Designing a nanobody against an Enterobacterales transporter

An arginine on one helix of the target, a transporter from Enterobacterales, lies against both CDR1 and CDR3 of the starting nanobody. Beside it, CDR3 runs along a target strand, pairing backbone to backbone. All structures and outcomes here are computed, so each gain or loss in binding is a prediction and not a measurement.

Target sequence, possibly a single domain of the transporter: MLSVRSFFAAAEGLFTDLESRIKGKRIVVLKWDAVPVLDAGGLDAFQRFVKRLPEGCELRISNLEFQPLRTMARAGIKPIPGRLTFFPNRTAALADLIS

Starting binder: EVQLVESGGGVVQPGGSLRLSCAASGFTFSLYNMYWYRQAAGIERELIASIDTDGYAGYVDSVKGRFTISRDNSENTMYLQMNSLRAEDTGLYYCARPRKWYLILIDPNGRFDNYWGQGTLVTVSS

Residues are numbered sequentially along each chain, without an antibody numbering scheme. Each design is made from the reference, meaning the best binder so far, and compared with it.

1. Q: What does Y102W in the binder's CDR3 do to the starting design?

A: It is predicted to be harmless, with no clear gain, so the reference stays. Y102 rests against target L14 and L30 and makes a backbone hydrogen bond with target K31. Tryptophan preserves all of this and also reaches target L18. The site appears to have room for a larger aromatic ring without rewarding it.

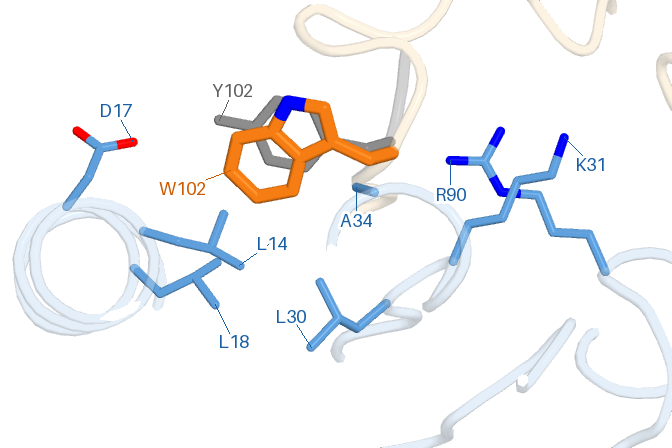
Y102W near target L14, L18, L30 and K31, with the old side chain in gray, the new one in orange and target residues in blue. Only one of the repeated predictions is pictured each time, with dashes for its possible hydrogen bonds; the description keeps to bonds found in a majority of the models.

2. Q: How does the binder fare with D52F in CDR2 together with Y102F and I104S in CDR3?

A: Predicted affinity falls sharply, and the changes are dropped. In the reference, D52 hydrogen-bonds to target T91, while I104 pairs with the backbone of target V29 and lays its side chain against V29 and R90. The variant has no reliable bound position. It gives up a carboxylate at 52, a hydroxyl at 102 and hydrophobic bulk at 104, and this design cannot separate their effects.

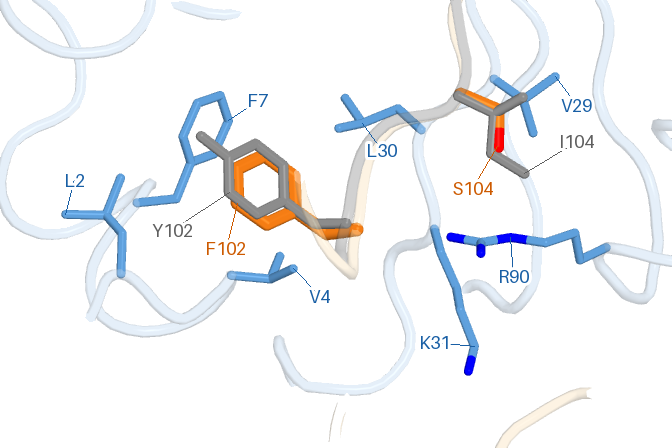
Y102F and I104S, with target residues including V29, L30, K31 and R90.

3. Q: What follows from I106L in CDR3?

A: The design scores far below the reference. I106 makes backbone hydrogen bonds with target R26 and I27, and its side chain fits against target I27 and L97. With leucine, the binder cannot be placed with confidence. The two side chains are the same size, so shape probably matters: isoleucine branches next to the backbone, which suits an extended strand.

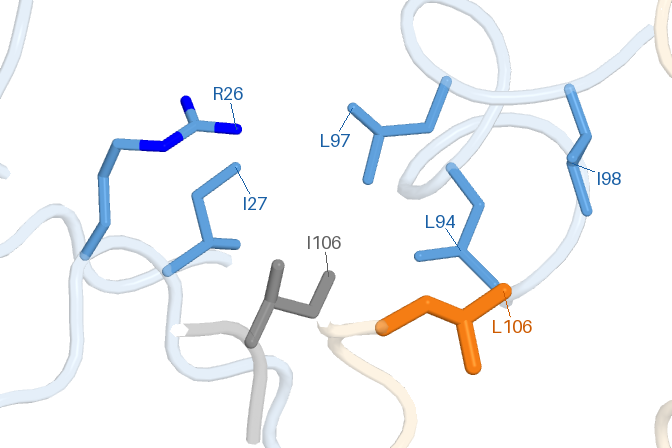
I106L laid onto the reference pose, near target R26, I27, L94 and L97.

4. Q: Where does Y59S, at the end of CDR2, leave the binder?

A: Predicted affinity is about level, and the reference is kept. The backbone hydrogen bond between Y59 and target S99 disappears, and serine finds no lasting partner. Elsewhere, binder T53 gains a hydrogen bond to target K31. Either the bond to the target's terminal residue is worth little, or the new one offsets its loss.

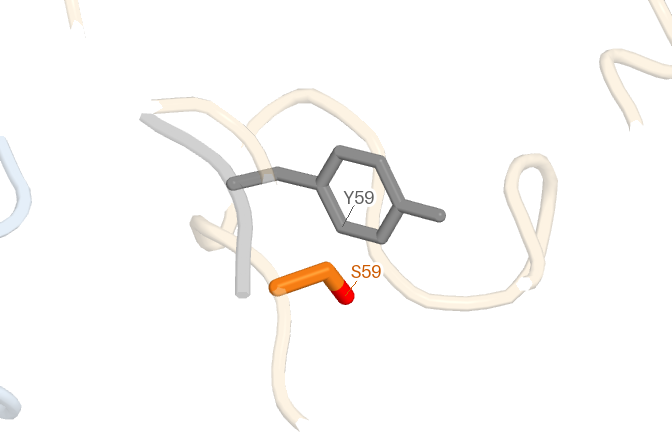
Y59S, with no target residue close enough to be drawn.

5. Q: What is the effect of T53S in CDR2?

A: Predicted affinity rises, and this design becomes the reference. T53 has no persistent contact in the starting binder, whereas S53 hydrogen-bonds to target K31 and R90. Both side chains carry a hydroxyl, but serine lacks threonine's methyl group. That may free the hydroxyl to turn toward these basic residues.

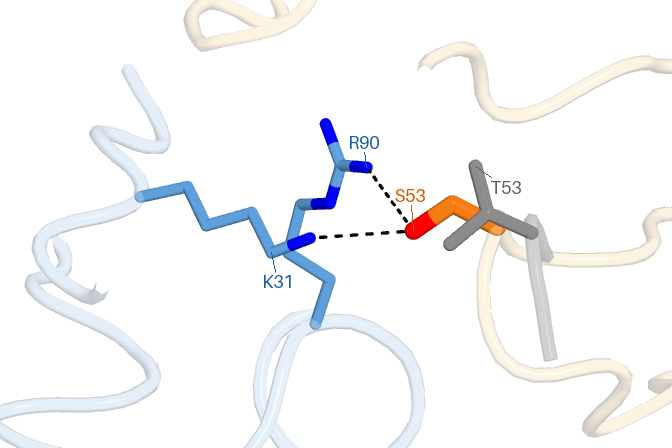
T53S beside target K31 and R90.

6. Q: With S53 in place, how does D52Y in CDR2 compare?

A: It is predicted to be very harmful. The aspartate that hydrogen-bonds to target T91 is gone, and no dependable model of the complex emerges. Tyrosine can also form hydrogen bonds, but its hydroxyl sits at the far end of a bulky, neutral ring. It is probably a poor substitute for a short, charged group.

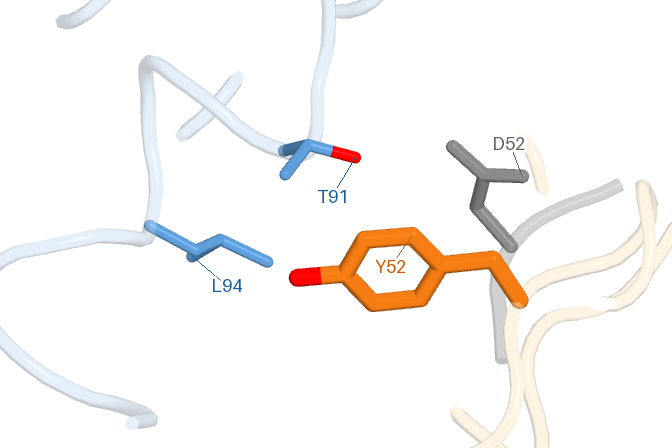
D52Y near target T91 and L94.

7. Q: What happens with S53A in CDR2?

A: This design scores below the reference, so serine stays. The hydrogen bonds to target K31 and R90 give way to a glancing contact with K31. Alanine is essentially serine without the hydroxyl, so small size alone does not seem to be enough. Together with the threonine result, this suggests that position 53 needs a hydroxyl that can point the appropriate way.

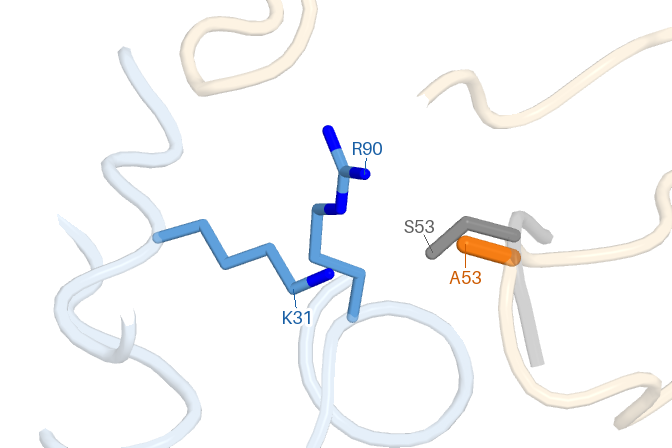
S53A beside target K31 and R90.

8. Q: How does the binder respond to L103I in CDR3?

A: Predicted affinity falls a long way. L103 leans on L18 in a target helix, while the isoleucine variant has no well-defined binding mode. Moving the branch closer to the backbone may crowd the paired strands or spoil the reach to the helix. Position 106 prefers the opposite isomer, so the choice between leucine and isoleucine appears to depend on local fit.

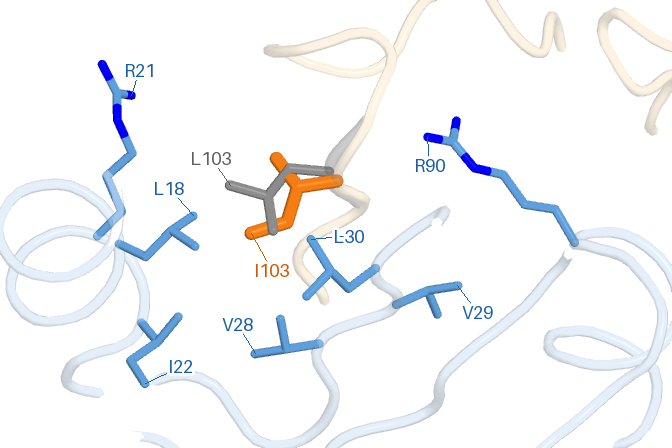
L103I among target L18, R21, I22, V28 and L30.

9. Q: What comes of combining S53A in CDR2 with R99K and L105N in CDR3?

A: The combination scores far below the reference, and its placement on the target is uncertain. S53A removes the hydroxyl that bonds to target K31 and R90, and is already unfavorable alone. Binder R99 has no regular target contact to lose. L105 lies against target R21, K25 and V28, where polar asparagine may be a poor match for the valine and the hydrocarbon stems of the basic residues. That could explain the deeper loss, but neither CDR3 change is tested alone.

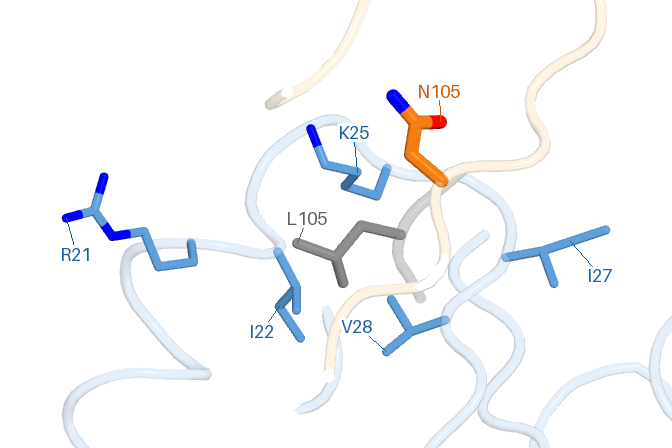
L105N near target R21, K25 and V28.

10. Q: What does Y102Q in CDR3 do?

A: A large fall in predicted affinity follows. In the current reference, Y102 contacts target L14 and pairs with the backbone of target K31. Glutamine could in principle make the same backbone bond, yet the model finds no convincing complex. Since tryptophan is tolerated here, a broad, mostly nonpolar ring is the likely requirement.

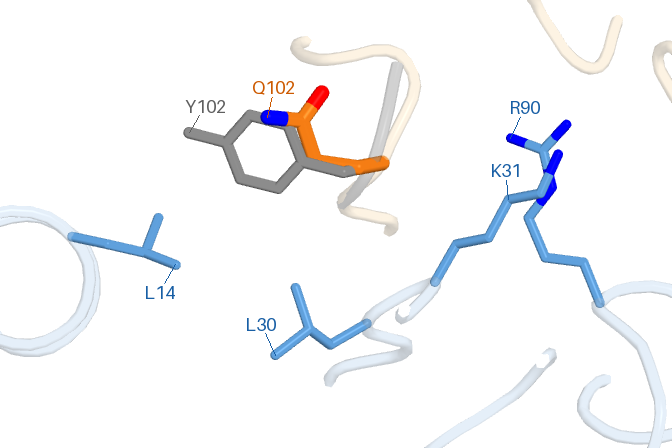
Y102Q with target L14, L30, K31 and R90.

11. Q: How does D52N in CDR2 compare with the reference?

A: It scores far lower. Asparagine loses the hydrogen bond to target T91 and makes no stable contact in its place. The bonds from binder Y59 and K64 to target S99 also vanish. Asparagine is nearly the same size and shape as aspartate, which points to the carboxylate itself as important, perhaps as a stronger hydrogen-bond acceptor and a negative charge near target R90.

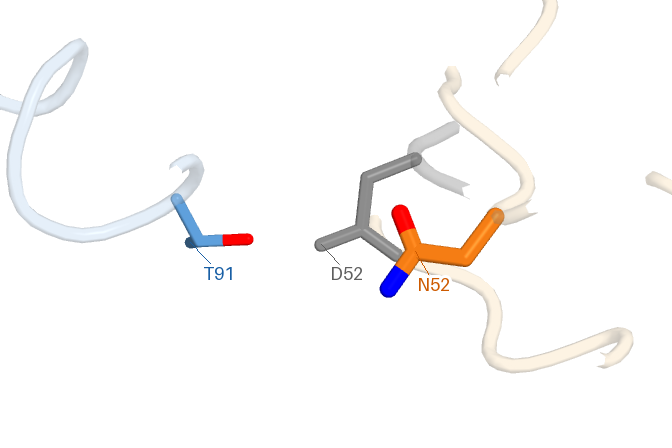
D52N beside target T91.

12. Q: What is the result of I106W in CDR3?

A: The change is predicted to be severely harmful. I106 sits against target I27 and bonds to the backbone of R26 and I27, but with tryptophan no bound arrangement can be trusted. The large ring may prevent the strands from lying together. With leucine also disfavored, this position seems to select for isoleucine's particular shape.

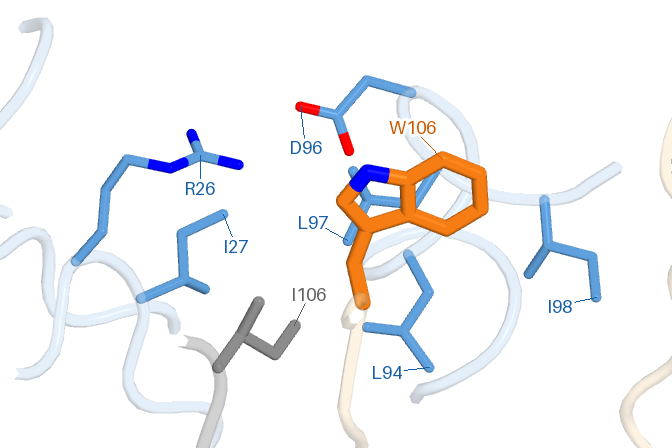
I106W laid onto the reference pose, near target R26, I27, L94 and L97.

13. Q: How does N33D in CDR1 affect the binder?

A: It is predicted to be helpful and joins S53 in a new reference. Binder N33 already touches and hydrogen-bonds to target R90. Aspartate keeps the close fit and forms a salt bridge, a plausible source of the gain. Other contacts shift too: binder L31 meets target V4, D52 meets target R90, and L103 meets target R21. Meanwhile, binder Y59 and K64 lose their bonds to target S99, and the W101 backbone loses its bond to target R90, so these seem dispensable.

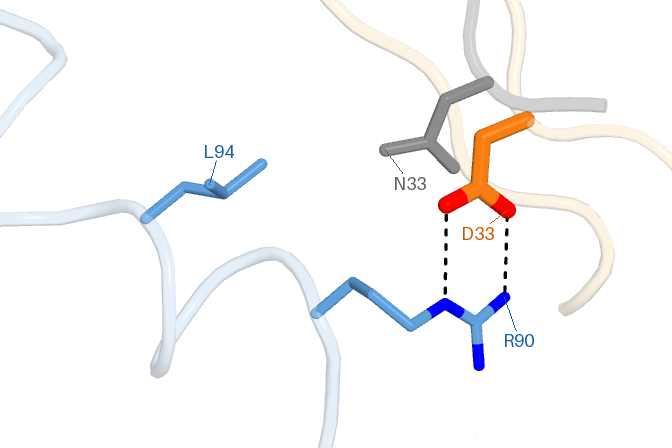
N33D near target R90 and L94.

14. Q: What happens when A57T in CDR2 accompanies Y102W and F112L in CDR3?

A: The design scores above the reference and replaces it, carrying all three changes forward. Position 57 only grazes target T91, before and after. W102 keeps the contacts with target F8 and A34 and the backbone bond to K31, gains target L30, and gives up target L14 and a hydrogen bond to D17. L112 loses the hold that F112 has on target L94 and L97, while binder I104 picks up L94. Binder L31 parts from target V4, and L103 and L105 from target R21. These contacts do not clearly explain the gain, and no single change can be credited, especially as Y102W alone is neutral in the starting binder.

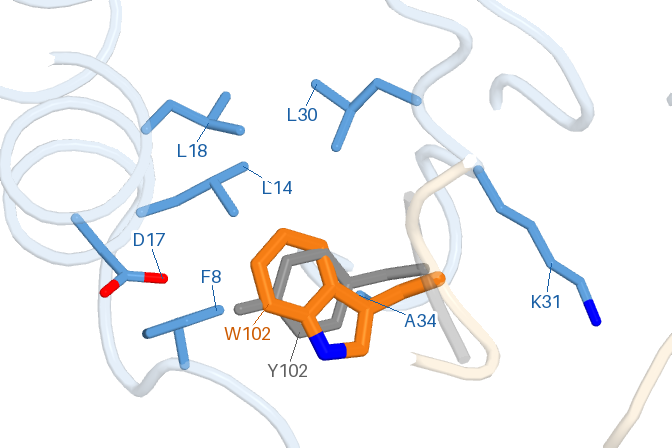
Y102W among target F8, L14, D17, L30, K31 and A34.

15. Q: Where does K100E in CDR3 leave the design?

A: Predicted affinity hardly moves, and the reference keeps its lysine. K100 sits near the like charge of target R21, and glutamate turns that pairing into a salt bridge. Binder D52 also gains a bond to the target T91 backbone, the W101 backbone bonds to target R90, and L105 regains target R21. However, S53 and D54 lose their polar links to target R90, and W101 loses contact with target K31. The gains and losses may cancel, so a new salt bridge has to be judged across the whole interface.

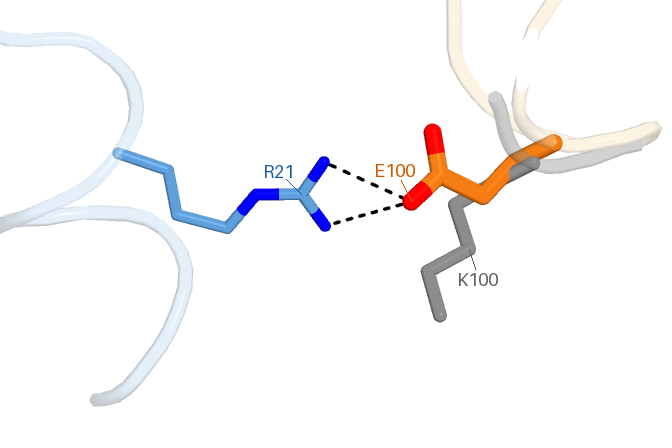
K100E beside target R21.

16. Q: What does D52L in CDR2 bring?

A: Predicted affinity falls steeply, so aspartate stays. D52 lies against target R90 and hydrogen-bonds to T91, whereas leucine merely rests on T91. Binder S50 gains contact with target I98, but S53 loses its bond to target K31, and D54 loses both its bond to target N63 and its salt bridge with R90. Given the tyrosine and asparagine results, D52 probably helps hold CDR2 in position against this polar patch.

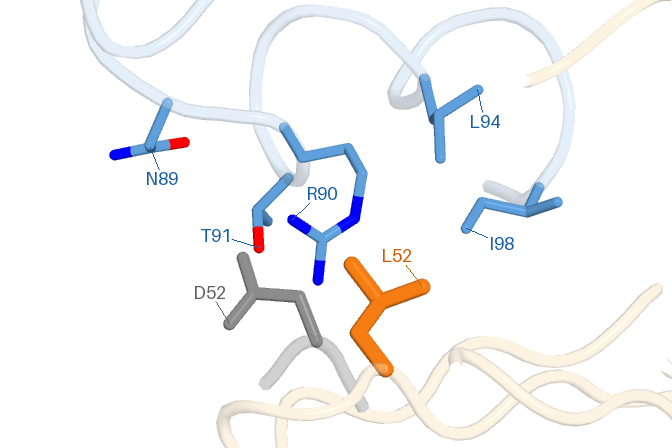
D52L with target N89, R90, T91, L94 and I98.

17. Q: How does the binder fare with Y56K in CDR2?

A: It scores far below the reference, and the change is not kept. Y56 covers target N89 and T91 and makes a backbone hydrogen bond to T91, while lysine retains only the N89 contact. Binder D52 also comes away from target R90, and D54 loses its links to target N63 and R90. Losing the ring may unsettle the loop, and a positive charge near R90 may add to the cost.

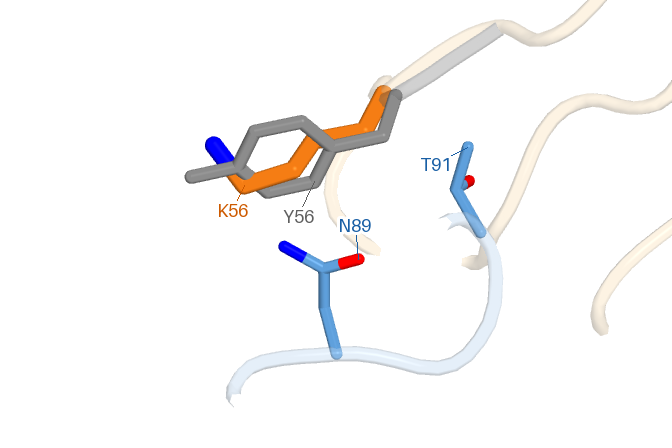
Y56K beside target N89 and T91.

The best binder overall is design 14, which carries N33D, T53S, A57T, Y102W and F112L. Its predicted affinity is far above that of the start, and its interface is modelled with confidence.

Final binder: EVQLVESGGGVVQPGGSLRLSCAASGFTFSLYDMYWYRQAAGIERELIASIDSDGYTGYVDSVKGRFTISRDNSENTMYLQMNSLRAEDTGLYYCARPRKWWLILIDPNGRLDNYWGQGTLVTVSS

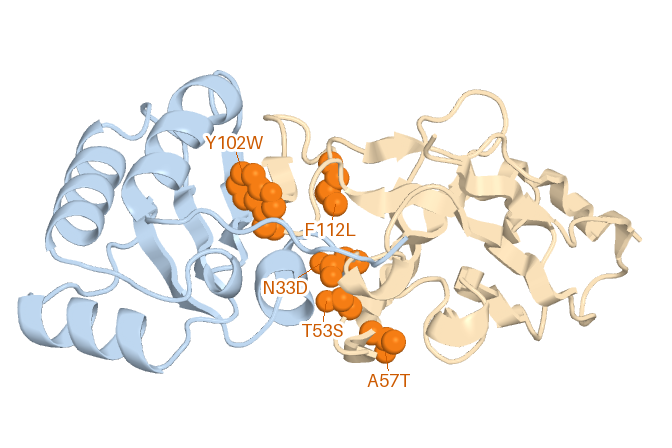
The whole final complex, with the target in pale blue, the binder in pale orange and the side chains that differ from the start as orange spheres.

The predictions favor a binder whose CDR3 pairs with the target strand from R26 to K31, through the backbone of positions 102, 104 and 106. Along this stretch they favor an aromatic ring at 102, either tyrosine or tryptophan, leucine at 103 and isoleucine at 106. Binder W101, I104 and L105 add hydrophobic packing, though none is tested by a change of its own.

Around target R90, T91 and K31, the predictions favor short acidic or hydroxyl-bearing side chains on the binder: aspartate at 33 and 52 and serine at 53. Binder D54 joins this network, and tyrosine is preferred to lysine at 56. Positions 59 and 100 appear more forgiving. The changes to avoid are replacing the carboxylate at 52, removing the hydroxyl at 53, putting lysine at 56 or glutamine at 102, and reshaping the side chains at 103 and 106, even by a swap between leucine and isoleucine.